The binder, a nanobody, covers a largely helical face of Caspase-1-A from Percomorphaceae, where exposed hydrophobic side chains sit beside an aspartate and a short loop.

Target sequence: MAATLMENRTRFVDRCSKEVINQLLDDLLLDGIINDGEKESILEENNSRADKARNLIDVVRMKGDVPSMALINHLQQRDPMLHALLLGL

Starting nanobody: EVQLVESGGGLVQAGGSLRLSCAASGSISGARILGWYRQAPGKQRVVVASILRGGTLLYSNSVKGRFTISRDNAKNTVYLQMNSLKPEDTAVYYCWLLTDSDDEYWGQGTQVTVSS

A model of the two together, with the target as the first chain:
Amino acid sequence: MAATLMENRTRFVDRCSKEVINQLLDDLLLDGIINDGEKESILEENNSRADKARNLIDVVRMKGDVPSMALINHLQQRDPMLHALLLGL
Amino acid sequence: EVQLVESGGGLVQAGGSLRLSCAASGSISGARILGWYRQAPGKQRVVVASILRGGTLLYSNSVKGRFTISRDNAKNTVYLQMNSLKPEDTAVYYCWLLTDSDDEYWGQGTQVTVSS
Repeated sequence: MAATLMENRTRFVDRCSKEVINQLLDDLLLDGIINDGEKESILEENNSRADKARNLIDVVRMKGDVPSMALINHLQQRDPMLHALLLGL
Repeated sequence: EVQLVESGGGLVQAGGSLRLSCAASGSISGARILGWYRQAPGKQRVVVASILRGGTLLYSNSVKGRFTISRDNAKNTVYLQMNSLKPEDTAVYYCWLLTDSDDEYWGQGTQVTVSS
């Protein structure tokens, strides 16, 4: 699943909306995949939507397969069209 | 420090069922993520199922609809109910957990063999 995120990184960055980024960060925080500091770093140290999306997907994919599965699972709920695009559905 | 001990593995015919248990010694309340991995001979260890802190359940595509992960907090135990078993489910199954400090703990594994 981390490899799937890497292969589709550009599509995620180009397409993920500001609202979905915030929803995903909250979902991942509740899951324990990221902590408060990581969420704040993504939101405060990145000025553009694209940079926030870039940092989000990179932080998650580098944490391994379970965190990557969690992101993909939440994306299906938050943006089903983008989810289908990333998984070739 | 957490010690994980798996049980419930064995030999089963295709189409059968097994329930794996993973008993944790020590505090599991600090666990961030719990789950099961498996390793088939000559293959890499891959995730099977996981429970996240918020209660989200994750399954690999190969086991969705057939396997169910659960936990019993009173017993500090994680379960994997495996139904409709296939020969390709043959592997050593490992319990694992990830702590808030990013420390990983693994059990010694339990063999599951599914004969055709």

Numbering runs sequentially along each chain, not by an antibody scheme. All structures and binding effects here are computed, not measured.

At the start, the binder's CDR2 gathers around target Leu30 and Asp31, and its Leu58 lies against target Met69, Ala70 and Asn73. Binder Ile33, Val47, Ser50 and Trp96 surround target Val66. This design is the first lead, and each mutant is built on the current lead.

## Mutant 1: L58M

What L58M does to predicted binding, relative to the current lead, is reduce it sharply. Binder Leu58 rests on target Met69, Ala70 and Asn73, while the mutant has no reliable docking position. Methionine is also hydrophobic, but its flexible, unbranched chain may fit this patch less snugly.

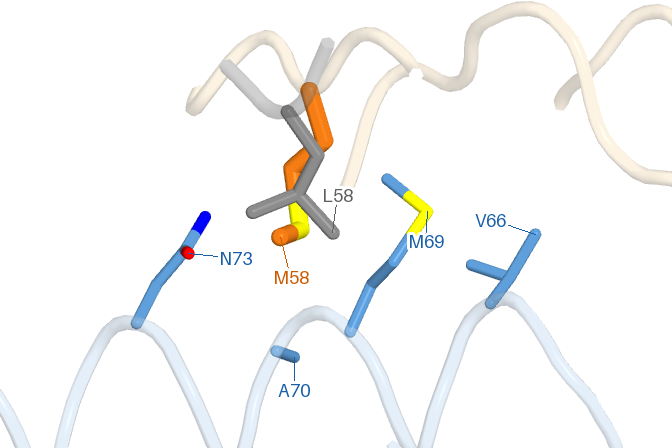
L58M near target Val66, Met69, Ala70 and Asn73, with the old side chain gray, the new one orange and target residues blue. The close-ups each come from a single predicted structure, whose polar contacts are dashed; a bond that most other predictions lack is treated as absent in the text.

## Mutant 2: G54K

Carrying G54K, the binder is predicted to be badly impaired. Its Gly54 makes a backbone hydrogen bond with target Leu30, and with lysine no convincing complex emerges. A long, charged side chain may suit this turn poorly, even with target Asp31 nearby.

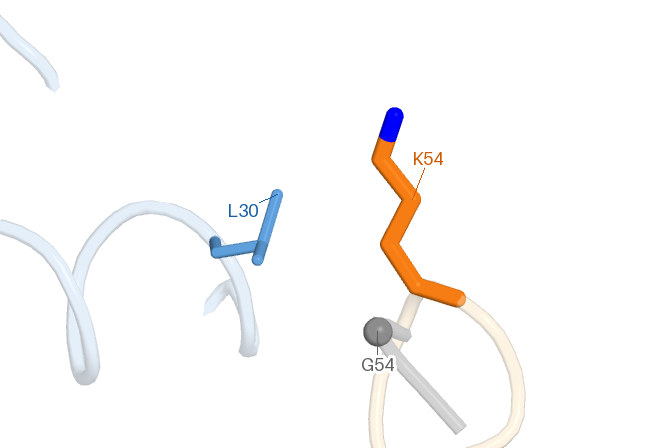
G54K beside target Leu30.

## Mutant 3: L98K

The change is L98K, and the modelled hold on the target is tighter. Neither leucine nor lysine at this CDR3 position touches the target consistently, so the contacts don't explain the gain. This mutant becomes the current lead.

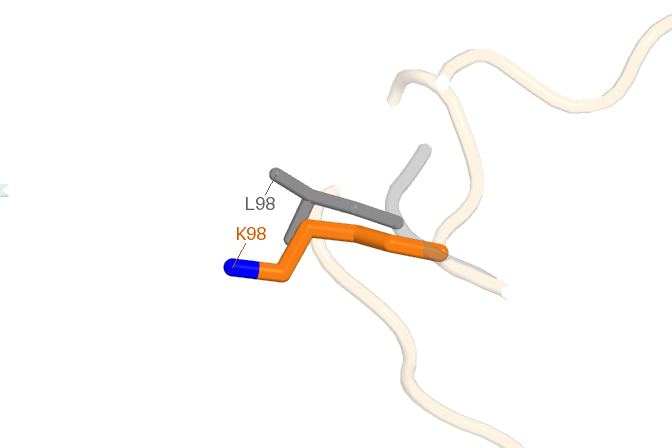
L98K, with no target residue close enough to draw.

## Mutant 4: L57G and Y59V

Together, L57G and Y59V greatly reduce predicted binding. Binder Leu57 has no lasting contact and Tyr59 only grazes target Met69, yet the mutant cannot be placed confidently. Both flank binder Leu58, so one or both may help hold its strand in shape.

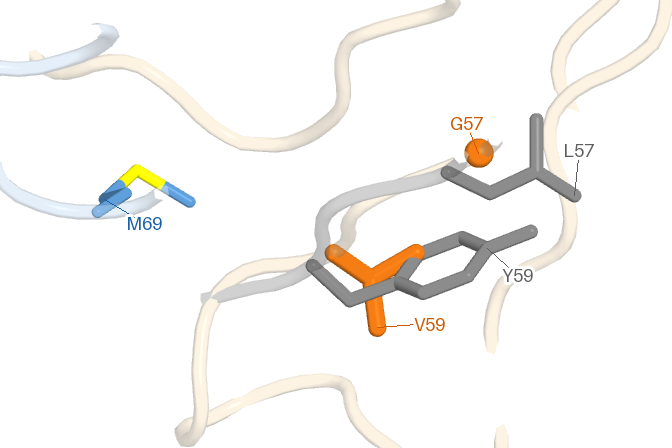
L57G and Y59V near target Met69, with the mutant laid onto the earlier design's pose.

## Mutant 5: L58M

With L58M on top of Lys98, the binder is again predicted to be severely impaired. Leucine's packing against target Met69, Ala70 and Asn73 gives way to an uncertain placement, so the CDR3 mutation doesn't rescue methionine.

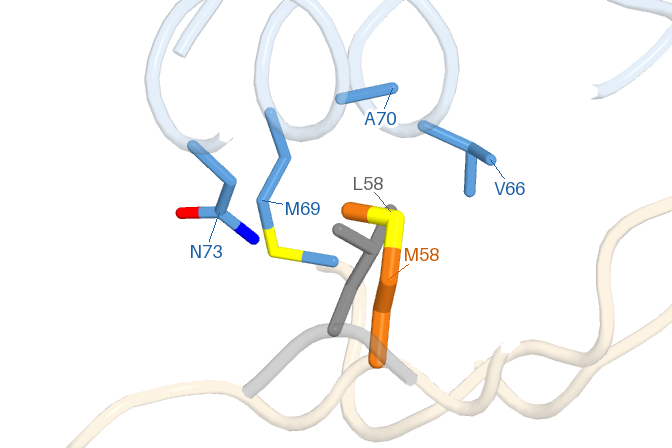
L58M among target Val66, Met69, Ala70 and Asn73.

## Mutant 6: G54P and L57E

Pair G54P with L57E, and the computed hold is looser. Proline presses on target Leu30, which glycine only brushes in the current lead, and binder position 57 stays out of contact. Proline's rigid backbone or the added negative charge could be responsible.

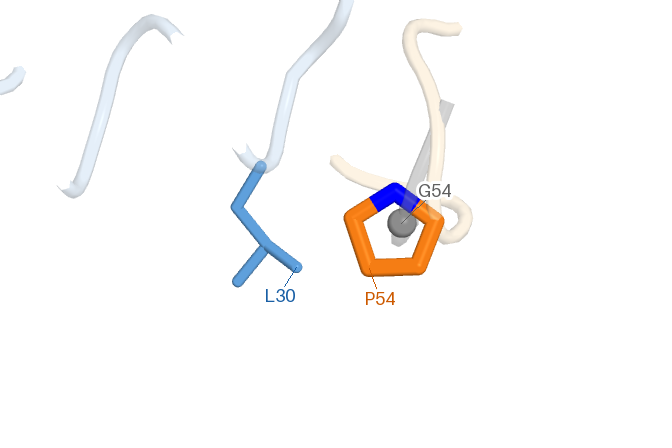
G54P beside target Leu30.

## Mutant 7: L52I

L52I cuts predicted binding steeply. Binder Leu52 nestles against target Asp31 and Ile33, but with isoleucine no dependable pose appears. The two are isomers, which suggests that branching next to the backbone is the wrong shape here.

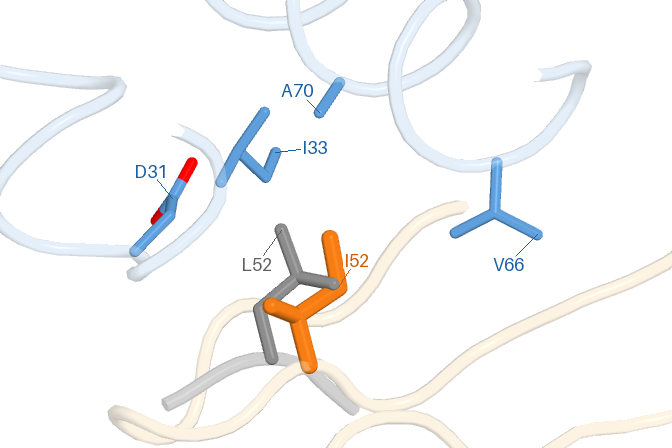
L52I with target Asp31, Ile33, Val66 and Ala70.

## Mutant 8: I33S and R53F

Carrying I33S and R53F, the binder is expected to bind less well. Small, polar Ser33 gives up isoleucine's contact with target Val66, while Phe53 keeps arginine's backbone hydrogen bond to target Asp31. Binder Arg32 also loses its bond to the target's Gly32 backbone. Lost hydrophobic cover is a plausible cause, though neither mutation is tested alone.

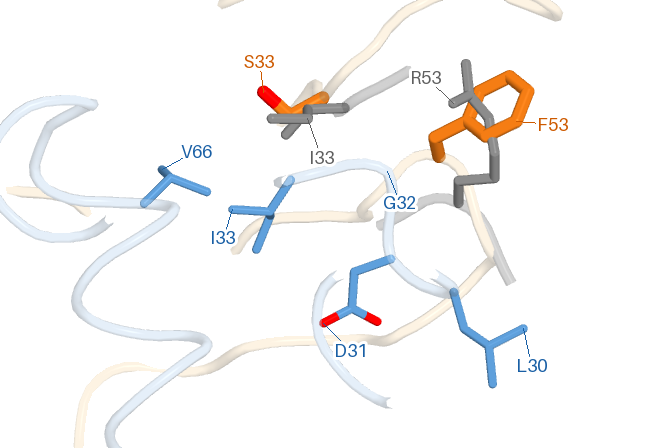
I33S and R53F near target Asp31, Gly32 and Val66.

## Mutant 9: S50N

With S50N, the modelled grip loosens. Asparagine leans on target Val66, which serine scarcely reaches, but binder Arg32 loses its hydrogen bond to target Gly32. A larger polar group against valine may be a poor trade.

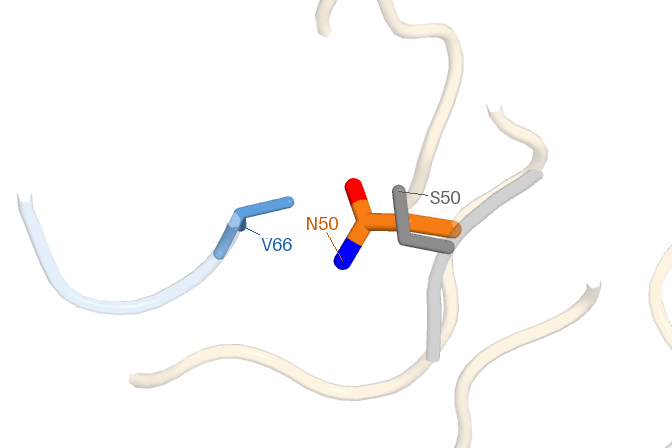
S50N beside target Val66.

## Mutant 10: L58Y

What L58Y does to predicted binding is lower it drastically. Leucine's contacts with target Met69, Ala70 and Asn73 are replaced by no trustworthy arrangement. The rigid ring and its hydroxyl probably need more room than this spot offers.

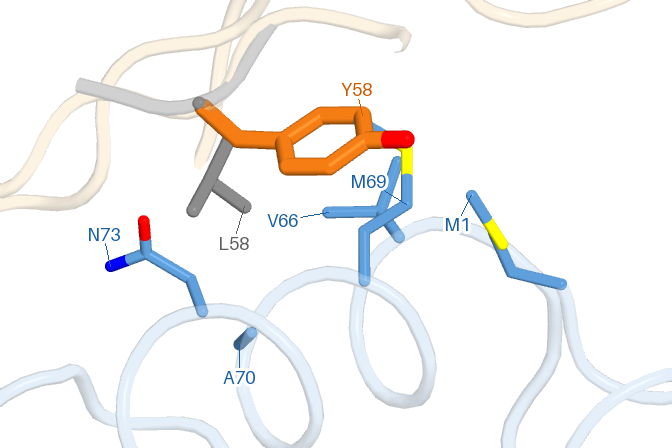
L58Y near target Met69, Ala70 and Asn73, with the mutant laid onto the earlier design's pose.

## Mutant 11: G54N and W96Y

Carrying G54N and W96Y, the binder is improved in predicted binding. Where glycine skims target Leu30, Asn54 hydrogen-bonds to that residue's backbone and to target Asp31, as suits a short amide. Tyr96 gives up tryptophan's contact with target Val66.

Elsewhere, the binder's Tyr59 backbone bonds to target Asn73, its Lys64 bonds to target Gln76, and its Asn61 meets target Leu87. Binder Arg32, Val47 and Arg53 lose their links to target Gly32, Val66 and Asp31, respectively. The nanobody seems to settle differently, and this mutant alone can't divide the credit. Both mutations enter the current lead.

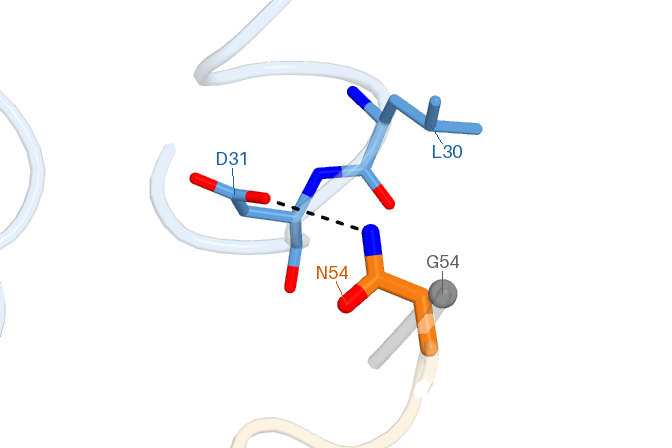
G54N beside target Leu30 and Asp31.

## Mutant 12: R32K

The mutation R32K tightens the computed hold. By now binder Arg32 only grazes target Gly32, and lysine keeps the charge without any stable contact, so the reason is unclear. Lys32 is carried forward.

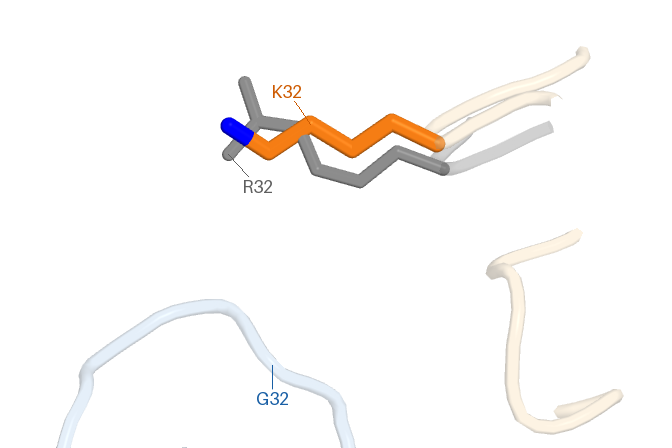
R32K near target Gly32.

## Mutant 13: L58M and Y96W

L58M with Y96W strongly reduces predicted binding. Binder Met58 keeps target Met69 and Ala70 but misses Asn73, while Trp96 regains target Val66. Binder Asn54 now packs against target Leu30, and Lys98 bonds to the target's Lys63 backbone. However, binder Val47, Tyr59 and Asn61 let go of target Asp65, Asn73 and Leu87.

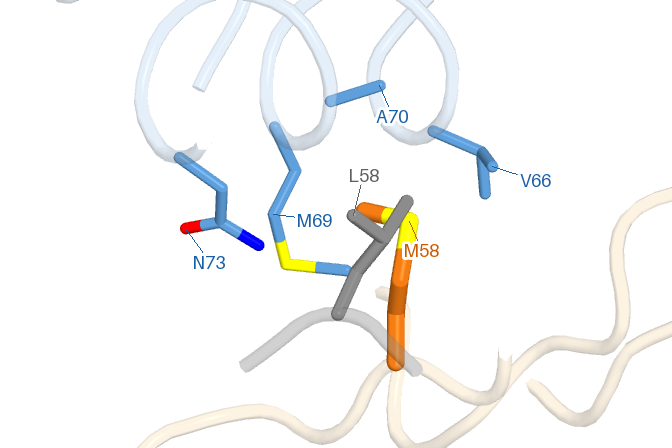
L58M against target Val66, Met69, Ala70 and Asn73.

## Mutant 14: L58M

Carrying L58M alone, the binder is heavily impaired in modelled binding. Methionine keeps leucine's partners and adds target His74, but binder Leu52 slips off target Ile33. Since L58M is enough for a large loss, the previous mutant says little about Y96W.

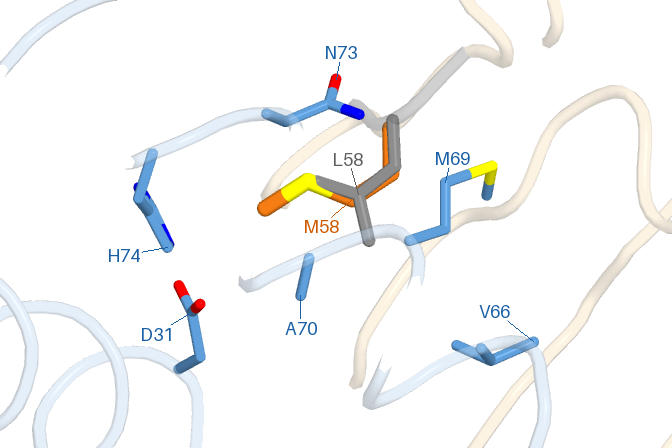
L58M with target Met69, Ala70, Asn73 and His74.

## Mutant 15: L58F

Swap in L58F, and the expected hold is looser. The ring retains leucine's contacts and reaches target Asp31 and His74, but binder Asn54 and Thr56 both lose their hydrogen bonds to Asp31. The extra bulk appears to disturb that polar network.

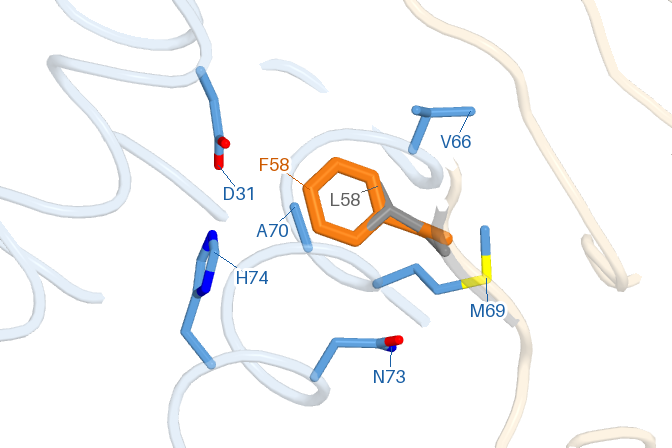
L58F with target Asp31, Met69, Ala70, Asn73 and His74.

## Mutant 16: N54G

Reverting with N54G reduces predicted binding. Glycine loses asparagine's hydrogen bonds to target Leu30 and Asp31. Binder Val47 shifts from target Asp65 to Val66, and binder Tyr59 and Asn61 release target Asn73 and Leu87. This isolates Asn54 as a contributor and suggests it steadies distant contacts too.

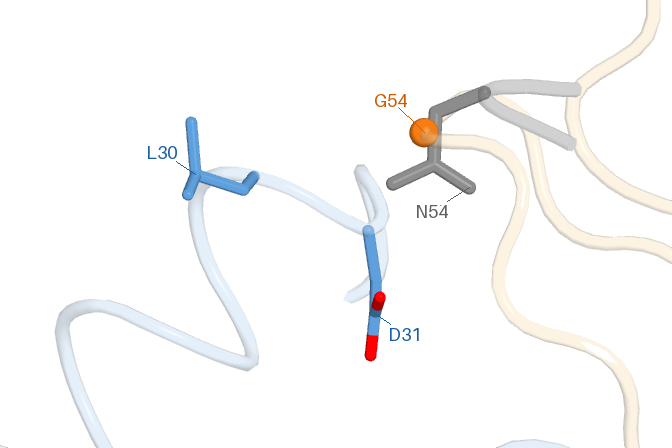
N54G beside target Leu30 and Asp31.

## Mutant 17: S50T and L52S

With S50T and L52S, the binder is predicted to be far weaker. In the current lead, Ser50 touches target Val66 and Leu52 covers target Asp31 and Ile33, whereas the mutant finds no settled position. Losing leucine's hydrophobic bulk is a likely cause, though threonine may contribute.

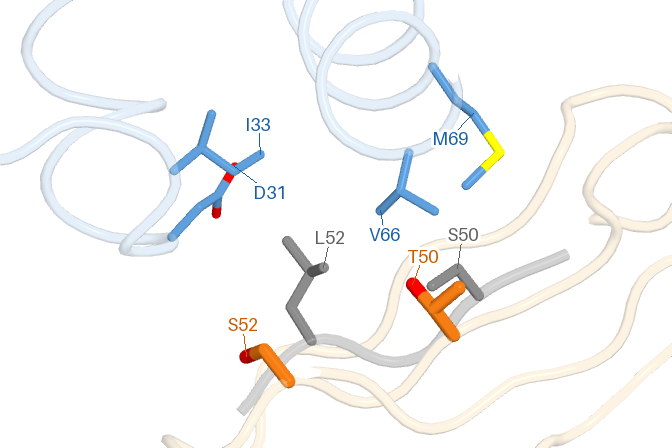
S50T and L52S near target Asp31, Ile33, Val66 and Met69.

## Mutant 18: L52F and L58W

Combine L52F and L58W, and the computed hold is much looser. The binder's leucines pack against target Asp31 and Ile33 on one side and Met69, Ala70 and Asn73 on the other. With aromatic rings the docking is uncertain, perhaps through crowding at either site.

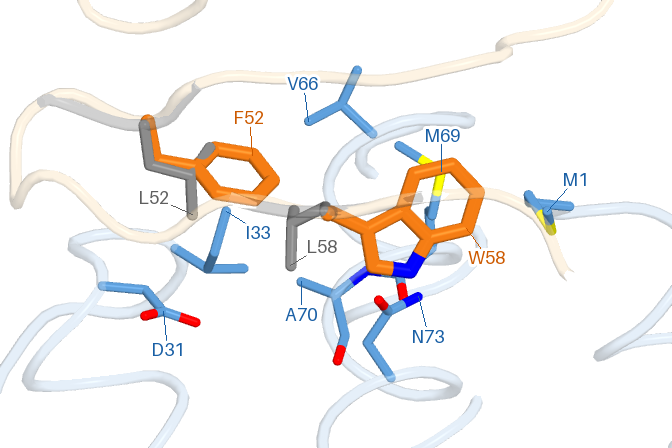
L52F and L58W near target Asp31, Ile33, Met69 and Asn73, with the mutant laid onto the earlier design's pose.

## Mutant 19: I33V and L52F

I33V plus L52F lowers predicted binding substantially. Valine shortens the side chain resting on target Val66, and phenylalanine enlarges the one against target Asp31 and Ile33. No credible pose results, and the two effects can't be separated.

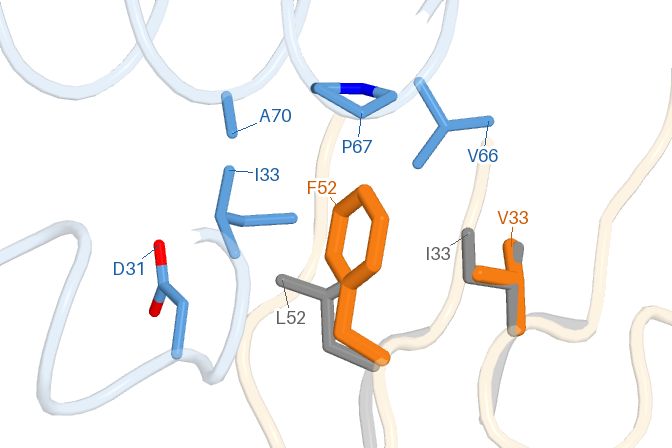
I33V and L52F near target Asp31, Ile33 and Val66, with the mutant laid onto the earlier design's pose.

## What this target wants

The best design is mutant 12, carrying R32K, G54N, W96Y and L98K. It is predicted to bind far better than the start, with moderate confidence in the modelled interface.

Final nanobody: EVQLVESGGGLVQAGGSLRLSCAASGSISGAKILGWYRQAPGKQRVVVASILRNGTLLYSNSVKGRFTISRDNAKNTVYLQMNSLKPEDTAVYYCYLKTDSDDEYWGQGTQVTVSS

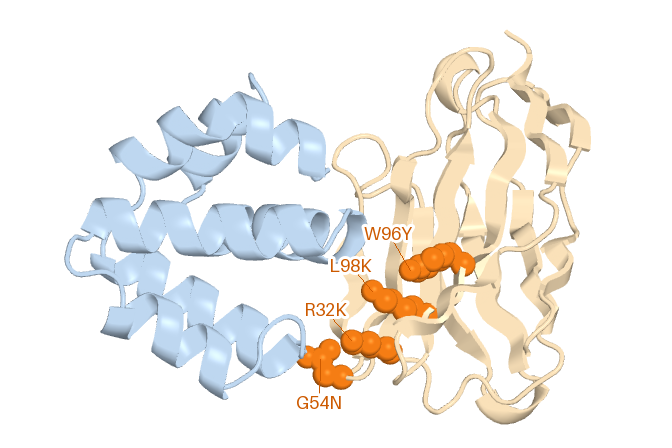
The whole final complex, with the target pale blue, the binder pale orange and side chains that differ from the start as orange spheres.

The predictions favor leucine at binder position 58, against target Met69, Ala70 and Asn73, and at position 52, against target Asp31 and Ile33. Around target Asp31 they favor short hydrogen-bonding side chains, namely binder Asn54 and Thr56. Target Val66 is best covered, among the options tried, by binder Ile33 and a small Ser50.

At the edges, binder Val47 meets target Met1, Asp65 and Met69, while binder Tyr59, Asn61 and Lys64 engage target Asn73, Leu87 and Gln76. Lysines at binder positions 32 and 98 are favored for reasons the contacts don't reveal, and Tyr96's own contribution is unresolved.

The models argue against methionine or aromatic rings at binder position 58, even an isomer at 52, and lysine at 54. They also caution against adding bulk just to touch more of the target, especially when it costs the hydrogen bonds to target Asp31.